Designing a minibinder against a DUF3558 domain-containing protein

The target was a DUF3558 domain-containing protein from an Actinomycetota bacterium, and the binder was a 63-residue miniprotein. Every structure and outcome here was computed, and no affinity was measured.

Target sequence: MRRTALLGCILLALAACGDGTTGSPSSAATSTTAPAEETTTLPATTLPATTLPATTTTAPPPPDPCDLLTPEEVASATGLEVAEVLPDPPLYCIFDFGPDAGVSLFVAVDDGQGRLAGPEAVFAAYMELLDEGEAEEIDGLGEAALYAPDFRGLAVDAGGGRLIALGVNGGRRSLADPRDALVQLAATALERL

Starting design: MDAFLAFFLLNYRRMNSAIQDYEKEKKDPDFTDEDEKEAKELIEKWKKFLPILLRKLIESQKQ

Folding the sequences together gives this model.
Amino acid sequence: MRRTALLGCILLALAACGDGTTGSPSSAATSTTAPAEETTTLPATTLPATTLPATTTTAPPPPDPCDLLTPEEVASATGLEVAEVLPDPPLYCIFDFGPDAGVSLFVAVDDGQGRLAGPEAVFAAYMELLDEGEAEEIDGLGEAALYAPDFRGLAVDAGGGRLIALGVNGGRRSLADPRDALVQLAATALERL
Amino acid sequence: MDAFLAFFLLNYRRMNSAIQDYEKEKKDPDFTDEDEKEAKELIEKWKKFLPILLRKLIESQKQ
């Protein structure tokens, strides 16, 4: 349907808009108006209504996904040396195995503090893959885990609203079947979450 | 930017990577007809999956 194509186009348009449309058009000719500062939000009143931990305790910082796995653990599980670790906060870390391997591994984490749109939604998308025979359940990993071999991706419900996702991009010949490596790494990441 | 968009964008980049891999690998003399079939099927599976992911993410925001 047009909506799916529009979403792809929207992402492309954001890139194109970032190129030209956003920066230029109305900068000069117009006397400014400043509608002001704040069109952005209705001011939610006291937005950080963290009534939960009543008090002095601040919310813990979100986990850094690059701290959940070390390059040595990634190399041991995959058999590939990690050439570079590329943080991409706030959600994921990329372990790049270098240009000759042409492959990378990401780990993404949701800490259950309401910062993601819903770990269940990502997991629910993998549940649709399972219903279509395109994913498999991995027993004994978190509260539930699904591996999608075509996408070389693993999604783990870690409980408490938390999610870990891992996957491999690129070089299908270098790391064609990373299932066991991703399961091993997910188990390690779960211990640190 | 919301984490919802970040997960969608991560998977969109993964689909683009699969497309770029196909365009590069099909020039390799070792690339077989079976490789091409698998790569095209993978790209079509990505094109089907991304709308599913987006729908699930939108539905979760309405709850």

The starting design laid two helices against the target. On the first, Phe7 and Leu10 covered a hydrophobic patch that included target Leu91, Tyr92, Phe106 and Val122. Binder Arg13 formed a salt bridge with target Asp88, and Arg14 hydrogen bonded to the target backbone. On the second helix, Leu42, Lys45, Trp46 and Phe49 surrounded target Phe151, while later residues followed the target helix from Ala121 to Leu129. Binder Asp28 and Asp35 paired with target Arg173.

Step 1. With Leu10Ile + Lys45Tyr + Phe49Val swapped in, the binder ended up far weaker in the prediction. No reliable pose emerged, so the new contacts were unknown. Leu10 had rested on target Tyr92 and Phe106, Lys45 had paired with target Asp150, and Phe49 had covered target Ala125, Tyr126, Leu129 and Phe151. Losing a charge and an aromatic ring while adding β-branched residues to helices could all have hurt.

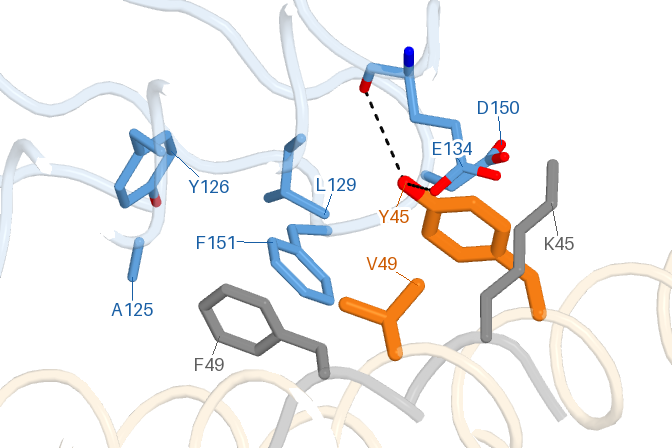
Lys45Tyr and Phe49Val near target Tyr126, Asp150 and Phe151, with old side chains gray, new ones orange and target residues blue. The close-ups each come from a single predicted structure, whose polar contacts are dashed; a bond that most other predictions lack is treated as absent in the text.

Step 2. Between the best design so far and the Ser17Asn variant, neither was the better predicted binder. Ser17, on the first helix, had grazed target Asn169 and Gly170, and asparagine only grazed Asn169. The pose shifted, but the larger polar group found no hydrogen bond. Serine stayed.

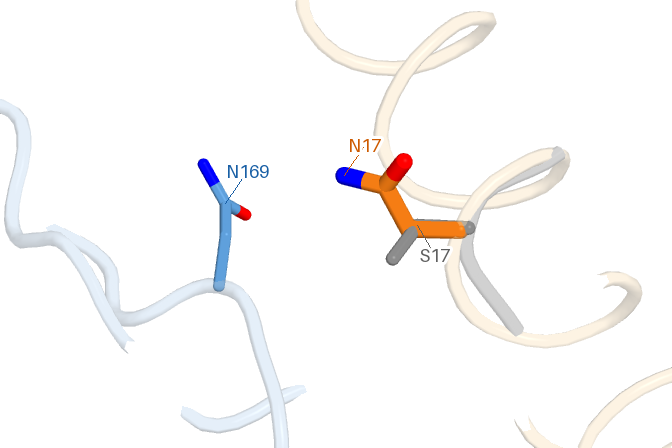
Ser17Asn beside target Asn169, with the old binder laid onto the new pose.

Step 3. When Tyr12Phe was introduced, predicted binding was essentially unchanged. Tyr12 had no consistent partner, whereas phenylalanine lay against target Ile10. Elsewhere, binder Ala3 and Asp21 lost their packing on target Leu116 and Gly170, perhaps offsetting any gain. The swap was dropped.

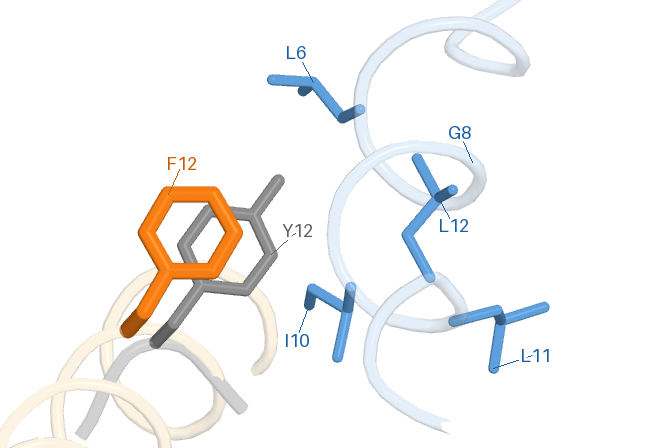
Tyr12Phe near target Ile10, Leu11 and Leu12.

Step 4. Next came Leu10Met, and predicted binding improved. Leucine had touched target Tyr92 and Phe106, while methionine touched only Tyr92. The pose shifted, however, bringing binder Ala6 onto target Pro90 and Phe7 onto target Asp110 and Gly118, at the cost of some contacts from binder Ala3 and Arg13. The flexible, unbranched methionine may have let the first helix settle better on the hydrophobic patch. This became the best design so far.

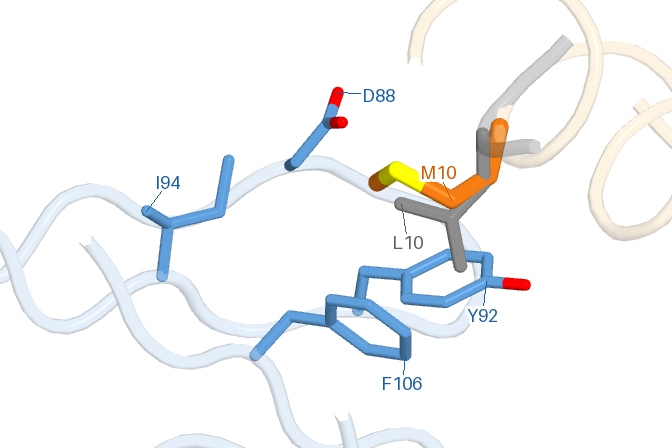
Leu10Met among target Asp88, Tyr92, Ile94 and Phe106.

Step 5. The Leu9Asn form was predicted to grip the target about as tightly. Neither side chain at this first-helix position made lasting contact, which probably explains why a change from hydrophobic to polar mattered so little. Leucine was retained.

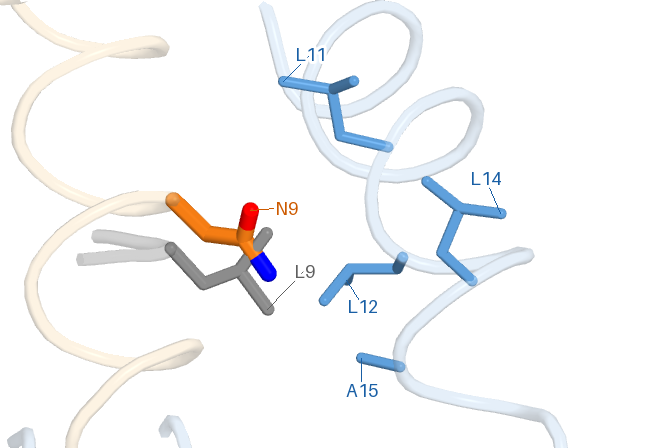
Leu9Asn near target Leu11, Leu12, Leu14 and Ala15.

Step 6. The binder was modified through Lys56Pro, and its predicted affinity fell. Late in the second helix, Lys56 had lain along target Ala121, Ala124 and Ala125 and formed a salt bridge with Glu128. Proline kept only Ala121, and in the shifted pose binder Phe7 lost packing too. Proline has neither a charge nor a backbone NH, so it probably disturbed the helix as well as removing the bridge. Lysine stayed.

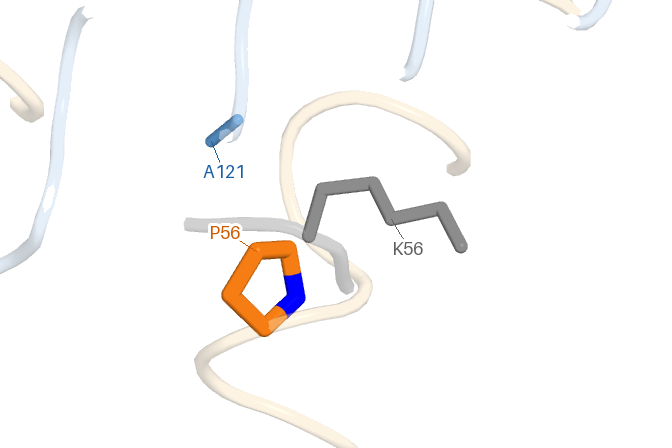
Lys56Pro beside target Ala121, with the old binder laid onto the new pose.

Step 7. Swapping in Tyr12Arg + Phe49Tyr + Ile52Met gave a stronger predicted binder. Arg12, like the tyrosine, had no regular partner. Tyr49 kept target Leu129 and Phe151 but left Ala125 and Tyr126, and Met52 kept target Glu128 but left Ala125. The gain may have come from the shifted pose: although binder Phe7 lost some contacts, Ala3 now packed on target Leu116 and Pro119 and formed a backbone hydrogen bond with Ala117. No single swap could be credited, and all three were carried forward.

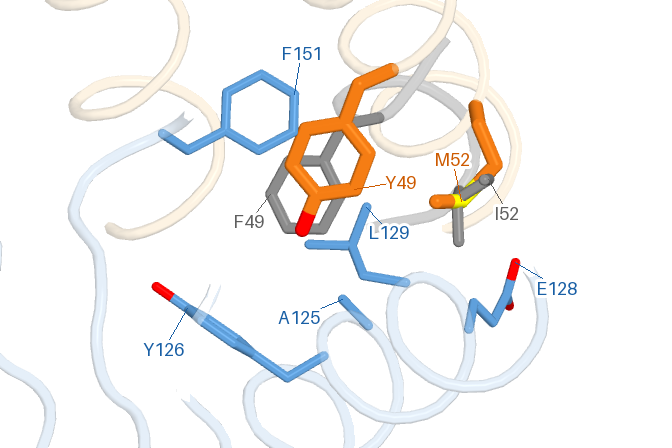
Phe49Tyr and Ile52Met near target Ala125, Tyr126, Glu128, Leu129 and Phe151.

Step 8. Of the best design so far and the Asp2Glu + Arg13Ala + Asp30Glu variant, the former was predicted to bind better. Asp2 had packed on target Ala117, while Glu2 merely brushed target Leu116. Ala13 could not replace the salt bridge to target Asp88, and Glu30 lost a faint loop contact with target Arg173. Binder Ala3 also let go of target Ala117 and Pro119. Either the missing charge or the loosened helix tip could have been responsible, and the set was discarded.

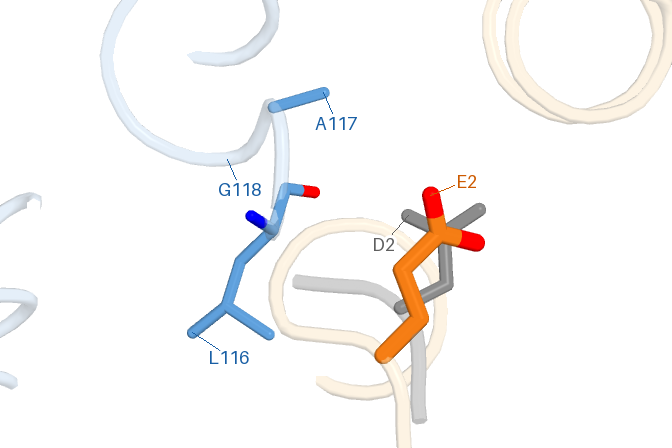
Asp2Glu beside target Leu116, Ala117 and Gly118.

Step 9. Introducing Asn16Lys + Asp21Glu left predicted binding much as it was. Binder position 16 had no steady contact before or after. Asp21 had only skimmed target Gly170 and Gly171, whereas the longer glutamate packed on Gly170 and hydrogen bonded to the backbone of Gly171 and Arg172. Binder Glu25 also paired with target Arg172, while Phe7 lost target Ala125. Neither swap was kept.

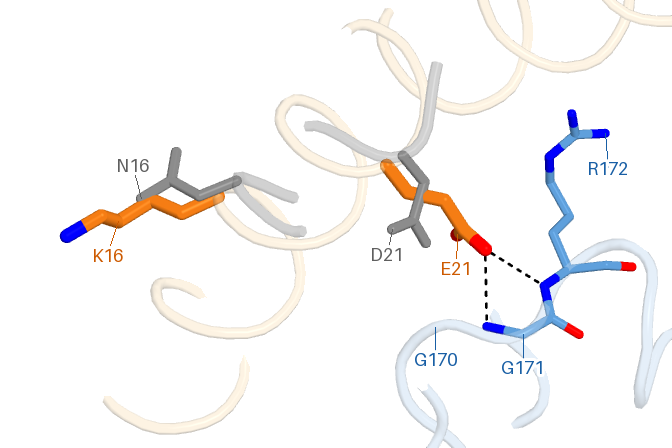
Asp21Glu and Asn16Lys, with target Gly170, Gly171 and Arg172.

Step 10. With Phe4Ile + Arg13Lys + Asp21Gln, predicted binding worsened sharply. Phe4 had rested on target Ala121 and Val122, but isoleucine lay on Leu116 instead. Lys13 preserved the bridge to target Asp88, and Gln21 packed on target Gly170 and Gly171. The pose shifted, and binder Ala3 lost its hold on target Leu116, Ala117 and Pro119. Removing the ring at position 4 may have unseated the helix tip, though that swap was not isolated. The variant was set aside.

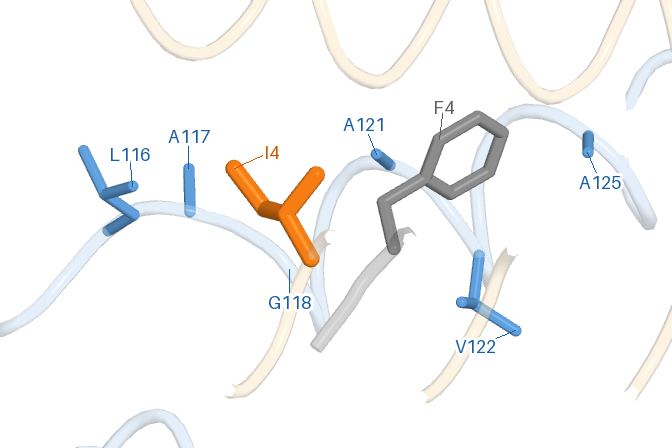
Phe4Ile near target Leu116, Ala121 and Val122.

Step 11. The binder received Asp21Glu alone, and its predicted affinity held steady. Glutamate again reached the backbone of target Gly171 and Arg172, and binder Glu25 again paired with target Arg172. Such polar contacts may barely repay the cost of displacing water. Aspartate remained.

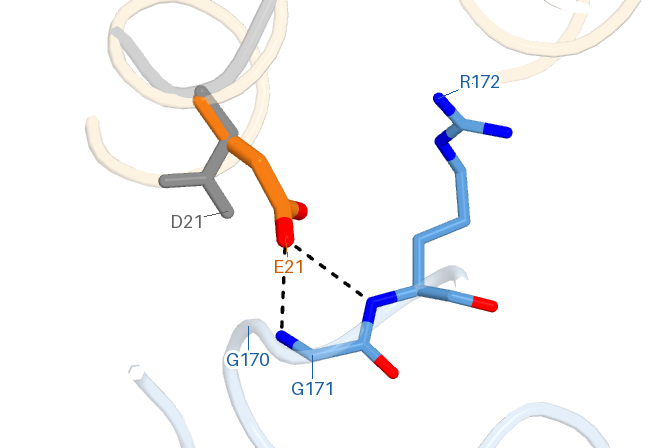
Asp21Glu beside target Gly170, Gly171 and Arg172, with the old binder laid onto the new pose.

Step 12. The Trp46Phe form was predicted to grip the target far less tightly. Both rings packed on target Phe151, so the local contact did not explain the loss. The pose shifted, however, and binder Ala3, Phe7 and Met10 lost target Pro119, Ala125 and Ile94, respectively. The bulk of tryptophan on the second helix may have helped position the first. Trp46 stayed.

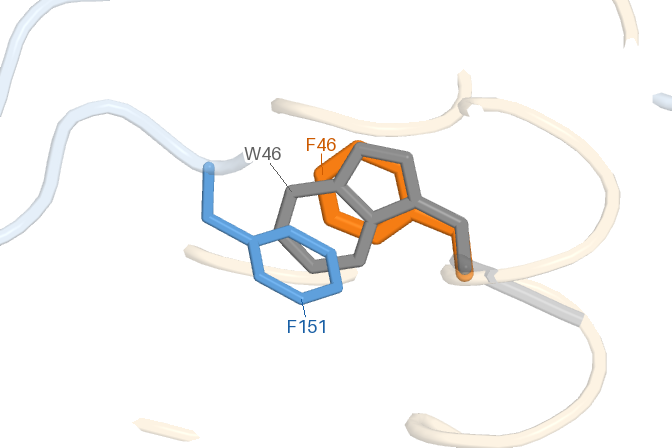
Trp46Phe against target Phe151, with the old binder laid onto the new pose.

Step 13. With Phe4Trp swapped in, the binder ended up weaker in the prediction. Tryptophan kept target Ala121, gave up Val122 and spread onto Ala117 and Gly118. Its binder neighbor Ala3 lost the backbone hydrogen bond and its packing on target Leu116 and Pro119. Together with step 10, this suggested a site suited to phenylalanine's shape, where neither a smaller nor a larger hydrophobic group fitted as well. Phe4 stayed.

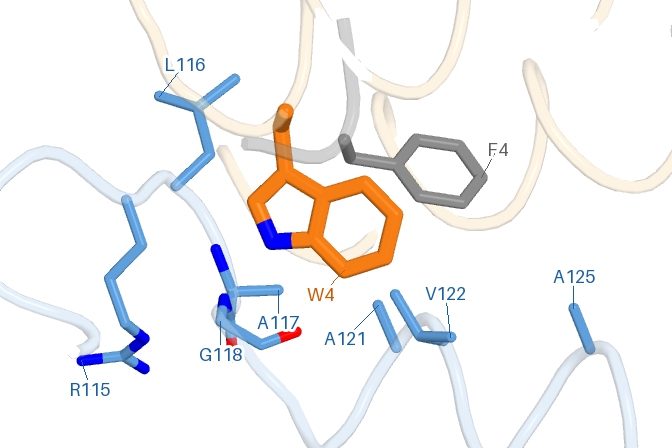
Phe4Trp near target Ala117, Gly118, Ala121 and Val122.

Step 14. Of the best design so far and the Arg13Lys + Leu57Ile variant, the better predicted binder was the former. Lysine, which had reached target Asp88 in step 10, now had no stable partner. Ile57 touched target Ala121, where leucine had made no steady contact. As the pose shifted, the second helix gained contacts while binder Ala3 and Phe4 lost some. Lysine may hold Asp88 less dependably than arginine's broad guanidinium group, but either swap could have contributed. Both were dropped.

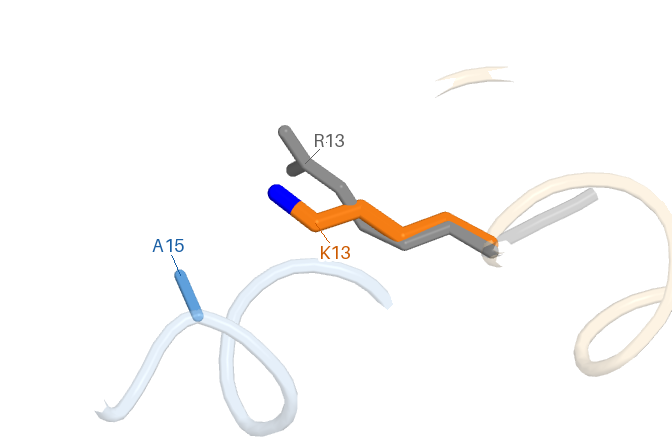
Arg13Lys near target Ala15, with the old binder laid onto the new pose.

Step 15. When Asp21Glu + Met52Ile was introduced, predicted binding improved. Glu21 packed on target Gly170 and Gly171 and made the same backbone hydrogen bonds as before, and binder Glu25 now paired with both target Arg172 and Arg173. Met52 had touched target Glu128, whereas the restored isoleucine had no steady contact. Since Asp21Glu alone had been neutral, Ile52 seemed to matter, alone or together with Glu21, although its own contacts did not show how. This became the best design so far.

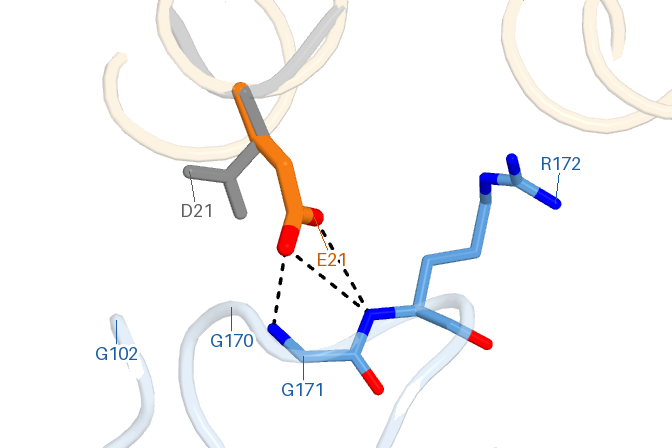
Asp21Glu near target Gly170, Gly171 and Arg172, with the old binder laid onto the new pose.

Step 16. Next came Asn16Lys + Ala18Val + Asp28Glu, and predicted binding worsened greatly. Binder positions 16 and 18 had no steady target contact in either form. In the binder's loop, Glu28 lost the bridge that aspartate had made to target Arg173, despite carrying the same charge. The pose shifted, and binder Ala3 again left target Ala117 and Pro119. Lys16 had been tolerated in step 9, so the lost bridge or a β-branched valine in the helix seemed the likelier cause. None was kept.

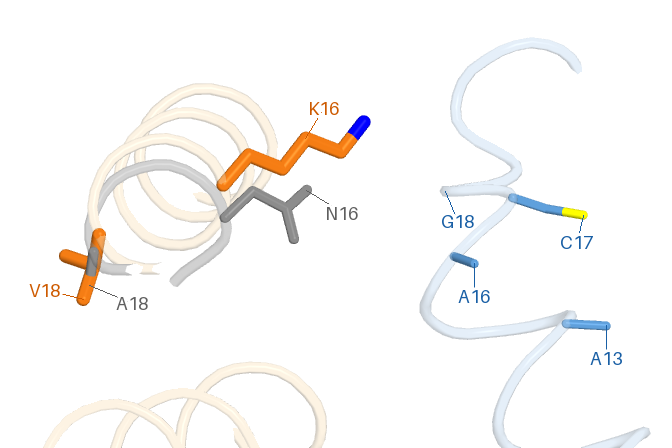
Asn16Lys and Ala18Val near target Ala13, Ala16, Cys17 and Gly18.

Step 17. The Met1Leu + Lys45His form was predicted to grip far less tightly, and no dependable pose was found. Binder Met1 had touched target Gly118, and Lys45 had packed on target Phe151 while bridging to Glu134 and Asp150. Histidine is shorter and mostly uncharged, so it probably suited that acidic pair poorly. Step 1 had also replaced Lys45 and lost the pose, but both steps included other swaps. The variant was discarded.

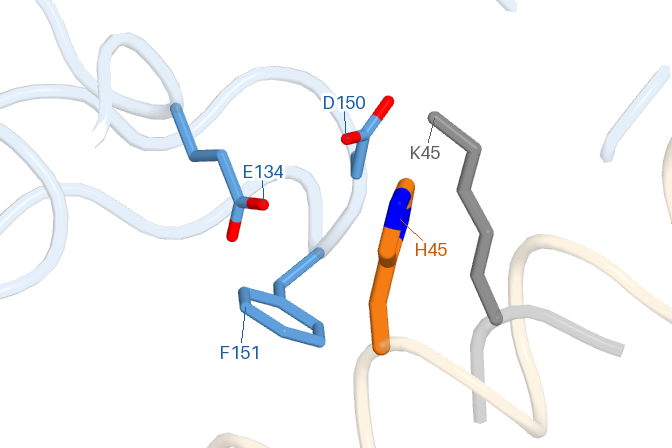
Lys45His near target Glu134, Asp150 and Phe151.

The best design overall came from step 15. It differed from the start by Leu10Met + Tyr12Arg + Asp21Glu + Phe49Tyr, had a confidently modelled interface and was predicted to bind far better.

Final design: MDAFLAFFLMNRRRMNSAIQEYEKEKKDPDFTDEDEKEAKELIEKWKKYLPILLRKLIESQKQ

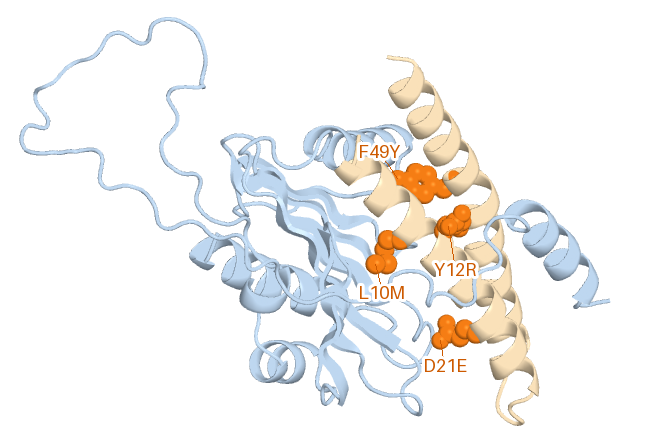
The final complex, with the target pale blue, the binder pale orange and side chains that differ from the start as orange spheres.

The predictions favored a closely seated first helix, with a small Ala3 against target Leu116 to Pro119, Phe4 on target Ala121 and Val122, Phe7 against the same target helix, and a flexible Met10 over target Tyr92, Ile94 and Phe106. On the second helix, they favored the large Trp46 and an aromatic residue at position 49 around target Phe151, with Ile52 preferred to methionine when Glu21 was present.

Around this hydrophobic core, they favored complementary charges: binder Arg13 for target Asp88, Lys45 for target Glu134 and Asp150, and Lys56 for target Glu128. Binder Glu21, Glu25, Asp28 and Asp35 faced the target loop carrying Arg172 and Arg173, and Arg14, never varied, bonded to the target backbone. Binder positions 9, 12, 16 and 17 tolerated the swaps tried, though the evidence for some came from combinations.

The predictions argued against resizing Phe4, shrinking Trp46 or putting proline at position 56 and, less certainly because other swaps came with them, against replacing Arg13, Asp28 or Lys45. Above all, they disfavored changes that pulled binder Ala3 away from the target loop, even when new contacts appeared elsewhere.